The target is a UPF0033 domain-containing protein from an unclassified member of the Euryarchaeota, possibly just one domain of it. The site spans a helix (His45 to Ala52), the following loop and strand (Arg53 to Val61), the C-terminal stretch from Lys73, and nearby Glu30.

The opening sequences below define this numbering.

Target: MSKVRRVDVLGFYCPVPVHEARRALNEMKEGEILEVISDDPETLHDIPALVARLNITLESVTENAGEFTFRLKNSEGKK

Starting antibody Fv: VH: QVQLQQSGAELVRAGSSVKMSCKASGYDFTSRAMNWVKQRPGQGLEWIGYIDPGDGSASYNEKFKGKTTLTVDRSSSTAYMQLRSLTSEDAAVYFCAREEYSDDEDGYNGLYSWGQGTTLTVSS VL: DIQMTQTTSSLSASLGDRVTISCRASQDIVNALNWYQQKPDGTVKLLIYYADNLESGVPSRFSGSGSGTDYSLTISNLEHEDIATYFCQQRLIVPWTFGGGTKLEIK

The predicted pose of the binder on its target:
Amino acid sequence: MSKVRRVDVLGFYCPVPVHEARRALNEMKEGEILEVISDDPETLHDIPALVARLNITLESVTENAGEFTFRLKNSEGKK
Amino acid sequence: QVQLQQSGAELVRAGSSVKMSCKASGYDFTSRAMNWVKQRPGQGLEWIGYIDPGDGSASYNEKFKGKTTLTVDRSSSTAYMQLRSLTSEDAAVYFCAREEYSDDEDGYNGLYSWGQGTTLTVSS
Amino acid sequence: DIQMTQTTSSLSASLGDRVTISCRASQDIVNALNWYQQKPDGTVKLLIYYADNLESGVPSRFSGSGSGTDYSLTISNLEHEDIATYFCQQRLIVPWTFGGGTKLEIK
């Protein structure tokens, strides 16, 4: 059973979006899906770079009207 | 010591289905996602998807949606992959593989533990 | 999907040589790149994760480098056990994709 949690950082710029994403990722539970919503273009690099070294799967990055949605899934956690 | 023991070679008729297994030992089966990878002769590796043994949820490469179903049996620490509507394009070696990573180290995330592979042959 | 390209499909080298295997991604993968070794018997082993980190138990003559779209695996002082096919893999975004492989033979 998947739970989707949204982290809305629209209107914020570096470093706020990455800081809020990191905080939410630290709280992720097994099987949880996190959607980070940002309009800061730097997050297109910063969010993927943040999760690339974690046990989090980046499932998609989508754009709609200048808003970016990063879909993250916790399905490969380390005990 | 982590071990992934895959089921034996399969010879299956085109149009039918096959279900192969990957039995895990040496770790908490529910703590790591199980990945599946396809290798056709003379071709590279293709990531099929993974399944989270904790909640049974799966993530698929879009190319393999409709072709594959990933499942687990937590009581036997076994992951399964079913392939349906077999064609000659499905003849390949299939691997299960588990990522290794640690928040106590440099946080690496690669497919560290691999099964020995299951060879699938498809007959007309 | 991110395409991973290994333009060299095979190469032959001598014992003791240094070889470099290249891998190119169709877009920036922010060092989310792994290298795998597949021995002739089919067994697969992780060598390098996150572009340049050596997996535990892998000889130090293996090293990874690169950034952005361009990555390399370097093997120095080649030994017989290095006969294998080497694959890069991006692990940035699903589907996680592999390069076509580079088969290394020792003359």
């Amino acid at each position: 059973m998947s739970k989707v949690r949204r982290v809305d950082v629209l209107g914020f710029y570096c470093p706020v979006p990455v800081h809020e994403a990191r905080r939410a990722l630290n709280e992720m539970k097994e099987g949880e899906i996190l959607e980070v919503i940002s309009d800061d273009p730097e997050t297109l690099h910063d969010i993927p770079a943040l999760v690339a070294r974690l046990n989090i799967t980046l499932e998609s990055v989508t754009e709609n009207a200048g808003e970016f949605t990063f879909r993250l899934k916790n399905s490969e956690g380390k005990k | 010591q982590v071990q992934l023991q895959q089921s034996g070679a399969e010879l299956v008729r085109a149009g039918s289905s096959v279900k192969m297994s990957c039995k895990a030992s040496g770790y908490d089966f529910t703590s790591r996602a199980m990945n599946w990878v396809k290798q056709r002769p003379g071709q590279g590796l293709e990531w099929i998807g993974y399944i989270d043994p904790g909640d049974g949820s799966a993530s698929y490469n879009e190319k393999f949606k409709g072709k594959t179903t990933l499942t687990v049996d937590r009581s036997s620490s076994t992951a399964y992959m079913q392939l349906r509507s077999l064609t000659s394009e499905d003849a390949a070696v299939y691997f299960c593989a588990r990522e290794e990573y640690s928040d106590d180290e440099d946080g690496y995330n690669g497919l560290y533990s691999w099964g020995q592979g299951t060879t699938l042959t498809v007959s007309s | 999907d991110i395409q991973m390209t290994q333009t060299t499909s095979s190469l032959s080298a001598s014992l003791g040589d240094r070889v470099t295997i290249s891998c190119r991604a169709s877009q920036d993968i922010v060092n989310a790149l792994n290298w795998y070794q597949q021995k002739p018997d089919g067994t697969v082993k992780l060598l390098i994760y996150y572009a340049d980190n050596l997996e535990s138990g892998v000889p130090s003559r293996f090293s990874g480098s690169g950034s952005g779209t361009d990555y390399s695996l370097t093997i120095s002082n080649l030994e017989h056990e290095d006969i294998a096919t080497y694959f890069c893999q991006q692990r940035l975004i699903v589907p996680w994709t592999f390069g076509g492989g580079t088969k290394l033979e020792i003359k």

Numbering runs sequentially along each chain. Antibody residues carry VH or VL, and all others belong to the target. Each mutant is compared with the parent sequence, the best design so far. All structures and outcomes here are computed, and none is measured.

## VH 99 and 101, VL 92

What do VH E99M, VH Y101N and VL L92K do together? The modelled interface deteriorates sharply, leaving no reliable pose. In the parent, VH Glu99 sits near like-charged Glu76, VH Tyr101 rests against Asn55 and Glu76, and VL Leu92 against Pro48. Lost packing may outweigh any relief of repulsion, but the changes cannot be judged separately.

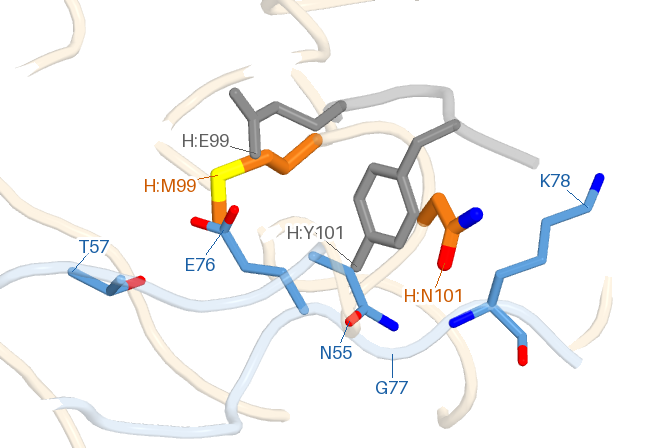
VH Y101N and E99M overlaid on the parent pose near Asn55 and Glu76, with old side chains gray, new ones orange and target residues blue. Here and below, any dashes link polar atoms that lie close in one sampled model; some don't hold up in repeat predictions, and the text doesn't count them.

## VH 28

How does VH D28W fare? It is predicted to be very damaging, and the binding mode becomes uncertain. VH Asp28 in CDR-H1 has no consistent target contact, so the contacts do not explain this.

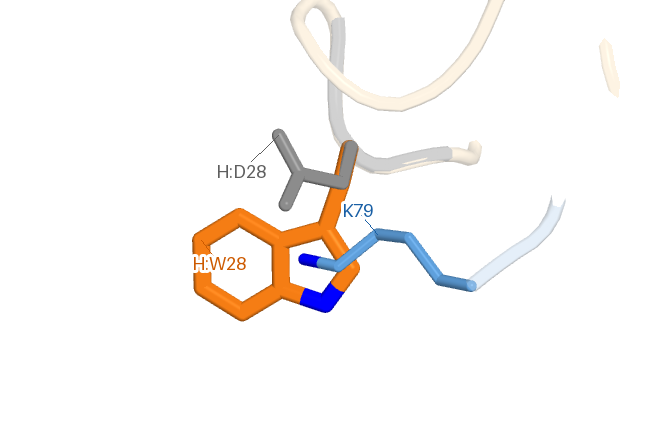
VH D28W overlaid on the parent pose, with Lys79.

## VH 102, VL 50 and 91

What follows from VH S102T, VL Y50F and VL R91L? They are predicted to impair binding severely, with no dependable pose. VH Ser102 has no stable contact, VL Tyr50 lies against Ala52 and Arg53, and VL Arg91 hydrogen-bonds to the Ile56 backbone. A leucine side chain cannot make that bond, a plausible but unisolated cause.

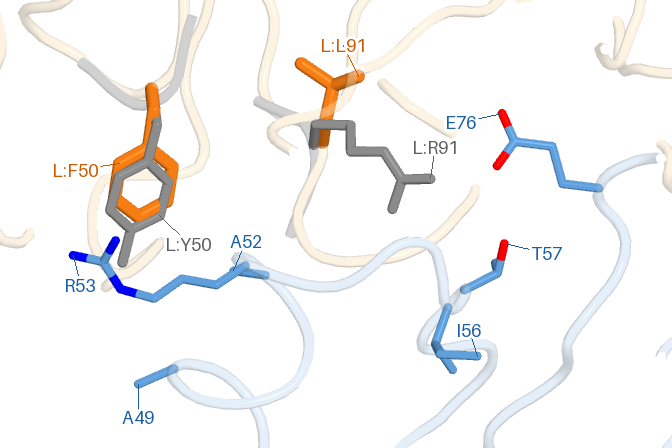
VL Y50F and R91L with Ala52, Arg53 and Ile56.

## VH 32 and 109, VL 94

And VH R32E, VH N109Y and VL V94K? The modelled interface deteriorates greatly and cannot be placed with confidence. VH Arg32 only grazes the target's tail, VH Asn109 hydrogen-bonds to the Leu54 backbone, and VL Val94 pairs backbones with Leu58 while touching Glu59. Any of the changes could be responsible.

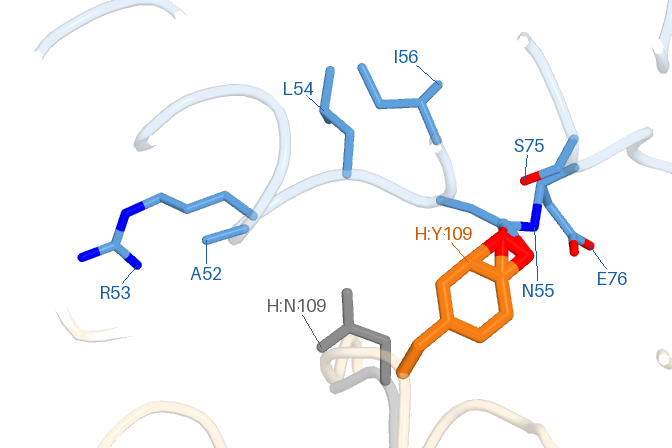
VH N109Y with Arg53, Leu54 and Asn55.

## VH 55 and 59, VL 50

What is the effect of VH D55F, VH S59K and VL Y50V? The set is predicted to impair binding, and its pose is unreliable. VH Asp55 skims Glu30 and Gly31, while VH Ser59 skims Glu59 and Lys73. Valine may cover Ala52 and Arg53 less well than the ring of VL Tyr50, though this mutant cannot establish that.

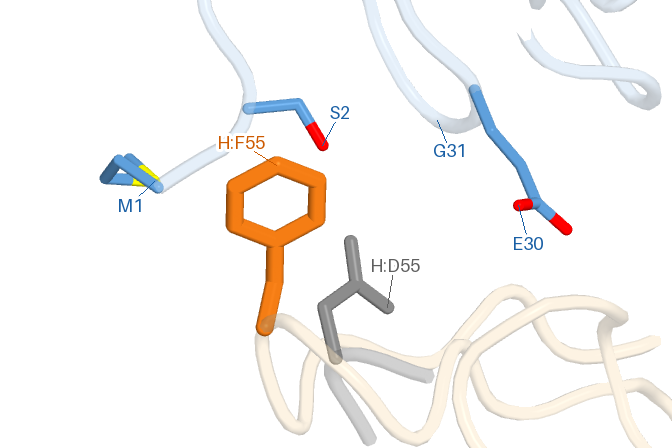
VH D55F with Glu30 and Gly31.

## VH 33

What does VH A33S do? It is predicted to be tolerated, without benefit. The alanine scarcely reaches Ser75 and Glu76, whereas serine hydrogen-bonds to the Ser75 backbone. Meanwhile VH Tyr101 loses its packing on Glu76, which may cancel the gain.

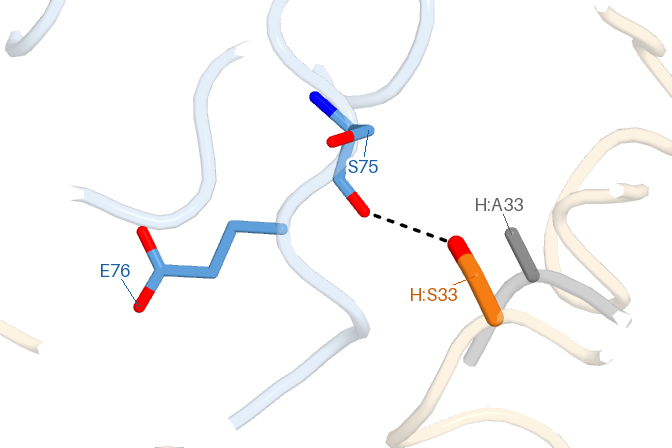
VH A33S with Ser75 and Glu76.

## VH 109

How does VH N109W compare? It is predicted to be highly damaging, and no trustworthy pose emerges. Tryptophan replaces the small CDR-H3 amide that bonds to the Leu54 backbone. Together with the earlier tyrosine mutant, this suggests that a bulky ring fits poorly here.

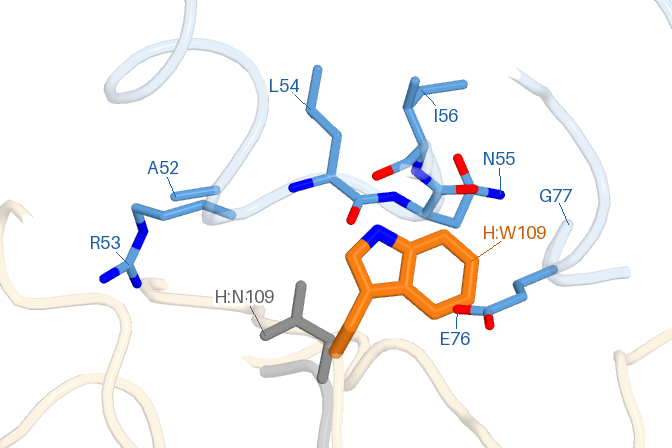
VH N109W overlaid on the parent pose, with Arg53, Leu54 and Asn55.

## VL 94

What happens with VL V94P? The modelled interface deteriorates drastically, losing its defined pose. The valine in CDR-L3 shares a backbone hydrogen bond with Leu58. Proline lacks an amide hydrogen and restricts the backbone, so it probably disrupts this strand-like pairing.

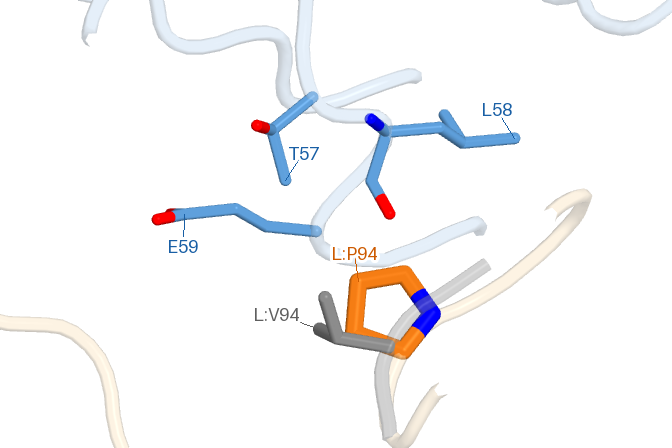
VL V94P overlaid on the parent pose, with Thr57, Leu58 and Glu59.

## VH 31

What comes of VH S31Q? The modelled interface is essentially unchanged in quality. The serine touches Lys79, while glutamine only brushes Glu76 and Gly77, and the VH Ala33 backbone gains a hydrogen bond to Glu76. This looks like an even trade.

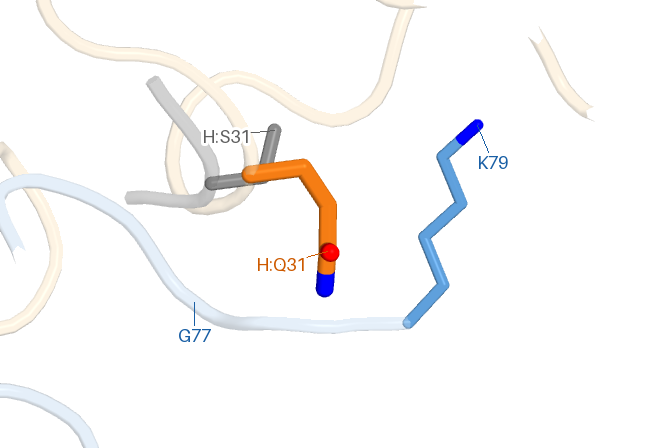
VH S31Q with Gly77 and Lys79.

## VH 33 again

How does VH A33P fare? It is predicted to be neutral. Proline presses against Ser75, which alanine hardly reaches, but the added contact brings no evident advantage.

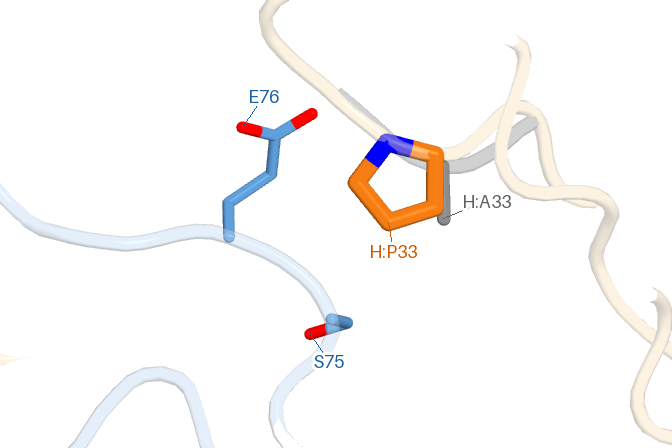
VH A33P with Ser75 and Glu76.

## VH 100 and 101, VL 93

What about VH E100W, VH Y101Q and VL I93H? Together they are predicted to impair binding heavily, leaving the pose unresolved. VH Glu100 has no lasting contact, but VH Tyr101 covers Asn55 and Glu76, and VL Ile93 lies along Leu58, Glu59 and Ser60. More polar replacements may weaken both patches, although neither is tested alone.

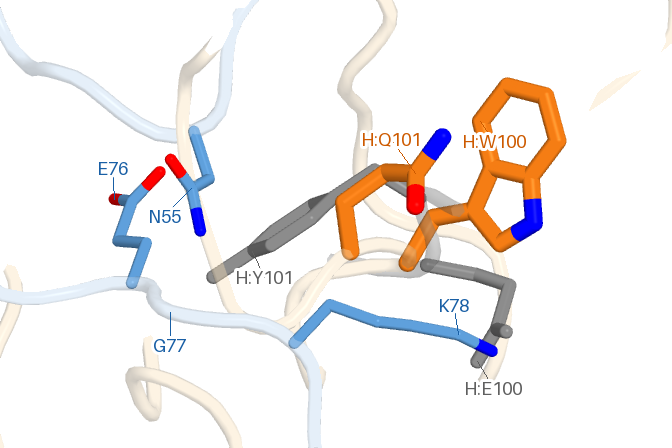
VH Y101Q and E100W overlaid on the parent pose, with Asn55 and Glu76.

## VL 94 again

What does VL V94I do? The modelled interface improves, and this mutant becomes the parent sequence. Isoleucine keeps the Leu58 backbone bond and the packing on Glu59. Elsewhere, VH Ser59 gains hydrogen bonds to Glu59 and Lys73, and VH Tyr108 pairs backbones with Arg53. A slightly larger β-branched side chain may seat the antibody better while preserving the strand-like geometry.

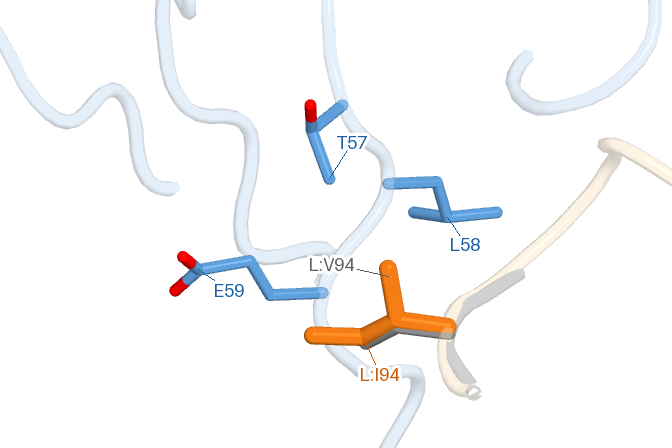
VL V94I with Thr57, Leu58 and Glu59.

## VH 50

What is the effect of VH Y50A? It is predicted to be damaging. The CDR-H2 tyrosine hydrogen-bonds to Thr57 and lies against Thr57 and Ser75, while alanine holds no contact. VH Asp106 also loses its packing and salt bridge with Arg53, suggesting that the ring steadies the wider interface.

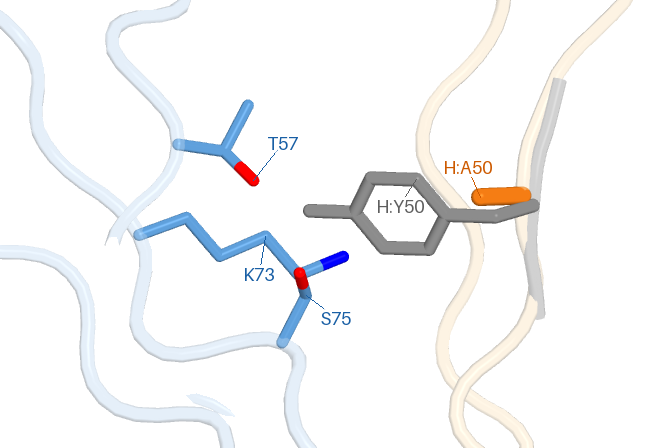
VH Y50A with Thr57, Lys73 and Ser75.

## VH 52

How does VH D52S compare? It is predicted to improve binding and is carried forward. The aspartate sits near Glu30, whereas serine hydrogen-bonds to the Ser75 backbone, and the VH Gly54 backbone gains a bond to Glu30. Removing the negative charge probably lets CDR-H2 settle beside this glutamate.

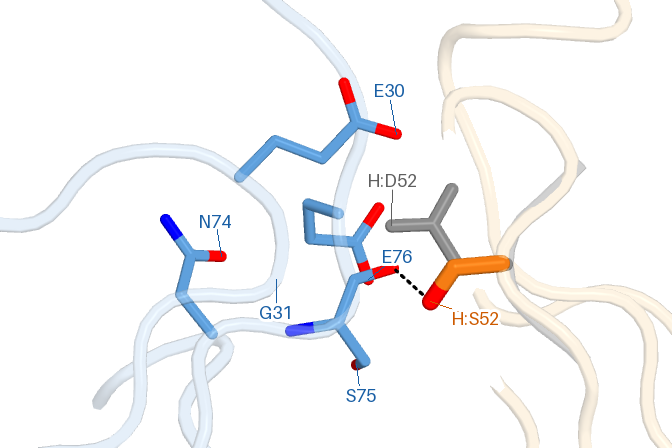
VH D52S with Glu30, Ser75 and Glu76.

## VH 55

What follows from VH D55V? The modelled interface deteriorates, so the parent sequence stays. VH Asp55 also lies near Glu30, bonding to it through its backbone. Valine keeps that bond, removes the like charge and adds packing, and the VH Ala58 backbone gains a bond to Lys73. These contacts do not account for the loss.

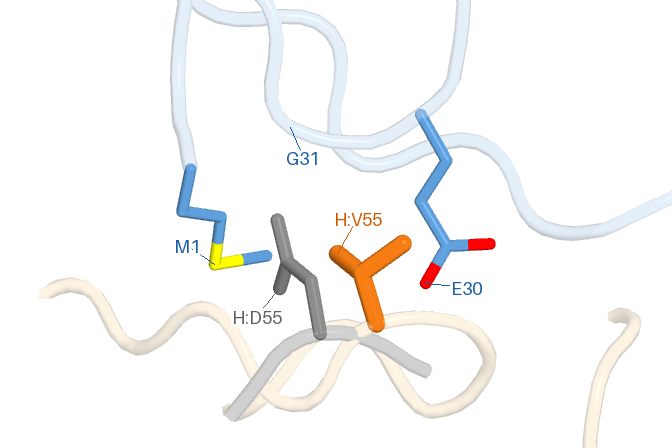
VH D55V with Met1, Glu30 and Gly31.

## VH 33, 54 and 99

What do VH A33R, VH G54H and VH E99I do together? They are predicted to be tolerated, with no net gain, and are not kept. VH Arg33 reaches beyond the alanine to bond with Thr57, pack on Lys73 and Glu76, and form a salt bridge with Glu76. VH His54 rests on Glu76, giving up the glycine's bond to Glu30, and VH Ile99 removes a like charge but makes no stable contact.

VH Tyr50 shifts its hydrogen bond from Thr57 to Glu59 and leaves Ser75, while VH Ser31 loses a backbone bond to Gly77. Gains and losses appear to balance.

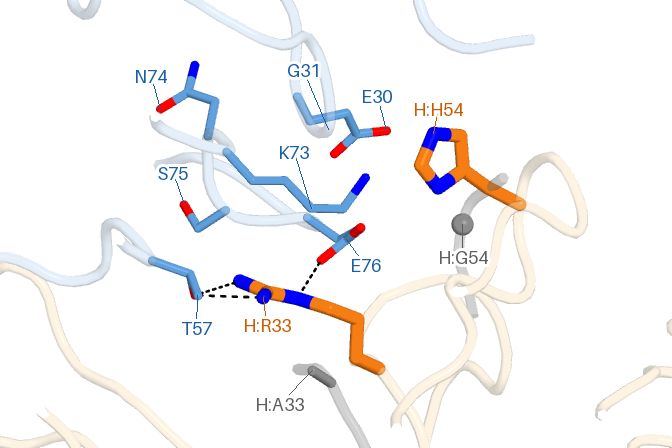
VH A33R and G54H with Glu30, Thr57, Lys73 and Glu76.

## VH 33, 54 and 112

And VH A33R and VH G54H with VH Y112A? This combination is predicted to be advantageous and becomes the parent sequence. VH Arg33 bonds to Thr57, without the salt bridge. VH His54 trades the Glu30 bond for packing and a backbone bond with Glu76. VH Pro53 also meets Glu76, and VH Asp55 bonds to Ser2. VH Tyr50 shifts as before, and the Gly77 bond is again lost.

Neither tyrosine nor alanine at VH 112 holds a target contact. The difference from the previous mutant could arise from an indirect effect there, from retaining VH Glu99, or from both.

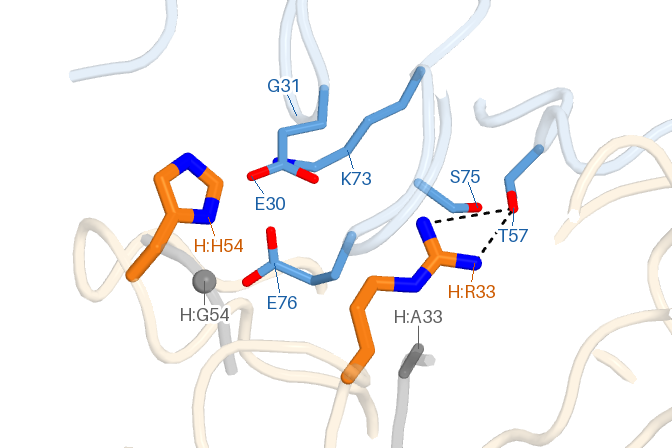
VH A33R and G54H with Glu30, Thr57, Ser75 and Glu76.

## The resulting design

The best design carries VL V94I and VH A33R, D52S, G54H and Y112A. Its interface is modelled with confidence and is predicted to be far better than the starting one.

Final sequence: VH: QVQLQQSGAELVRAGSSVKMSCKASGYDFTSRRMNWVKQRPGQGLEWIGYISPHDGSASYNEKFKGKTTLTVDRSSSTAYMQLRSLTSEDAAVYFCAREEYSDDEDGYNGLASWGQGTTLTVSS VL: DIQMTQTTSSLSASLGDRVTISCRASQDIVNALNWYQQKPDGTVKLLIYYADNLESGVPSRFSGSGSGTDYSLTISNLEHEDIATYFCQQRLIIPWTFGGGTKLEIK

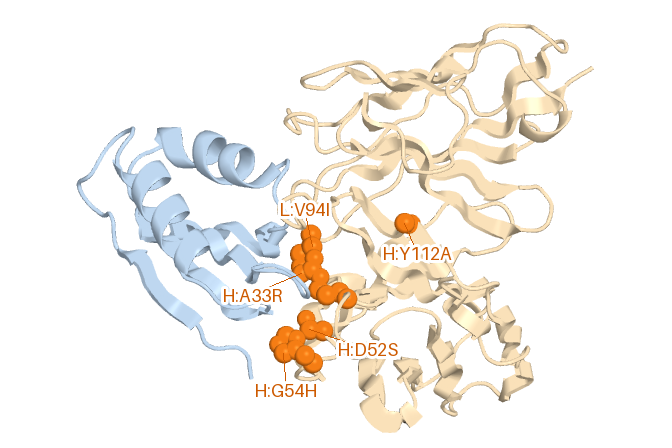
The final complex, with the target pale blue, the antibody pale orange and side chains that differ from the start as orange spheres.

## What this target wants

Along the target's strand, the predictions favor a β-branched hydrophobic residue at VL 94, isoleucine over valine, with its backbone free to pair with Leu58. They also favor tyrosine at VH 50 against Thr57, and a small, neutral hydroxyl side chain at VH 52. Arginine at VH 33, histidine at VH 54 and alanine at VH 112 are supported only as a set.

The modelled interface also rests on nonpolar packing by VL Val30, Leu92, Ile93 and Trp96, on the rings of VL Tyr50 and VH Tyr101, and on bonds from VL Arg91 to the target backbone. None of these is tested alone, so keeping them is the cautious choice.

The predictions argue against proline at VL 94, bulky aromatics at VH 109, tryptophan at VH 28, alanine at VH 50 and aspartate at VH 52, near Glu30. Removing acidic residues is no general remedy, however: at VH 55 they prefer aspartate to a hydrophobic replacement.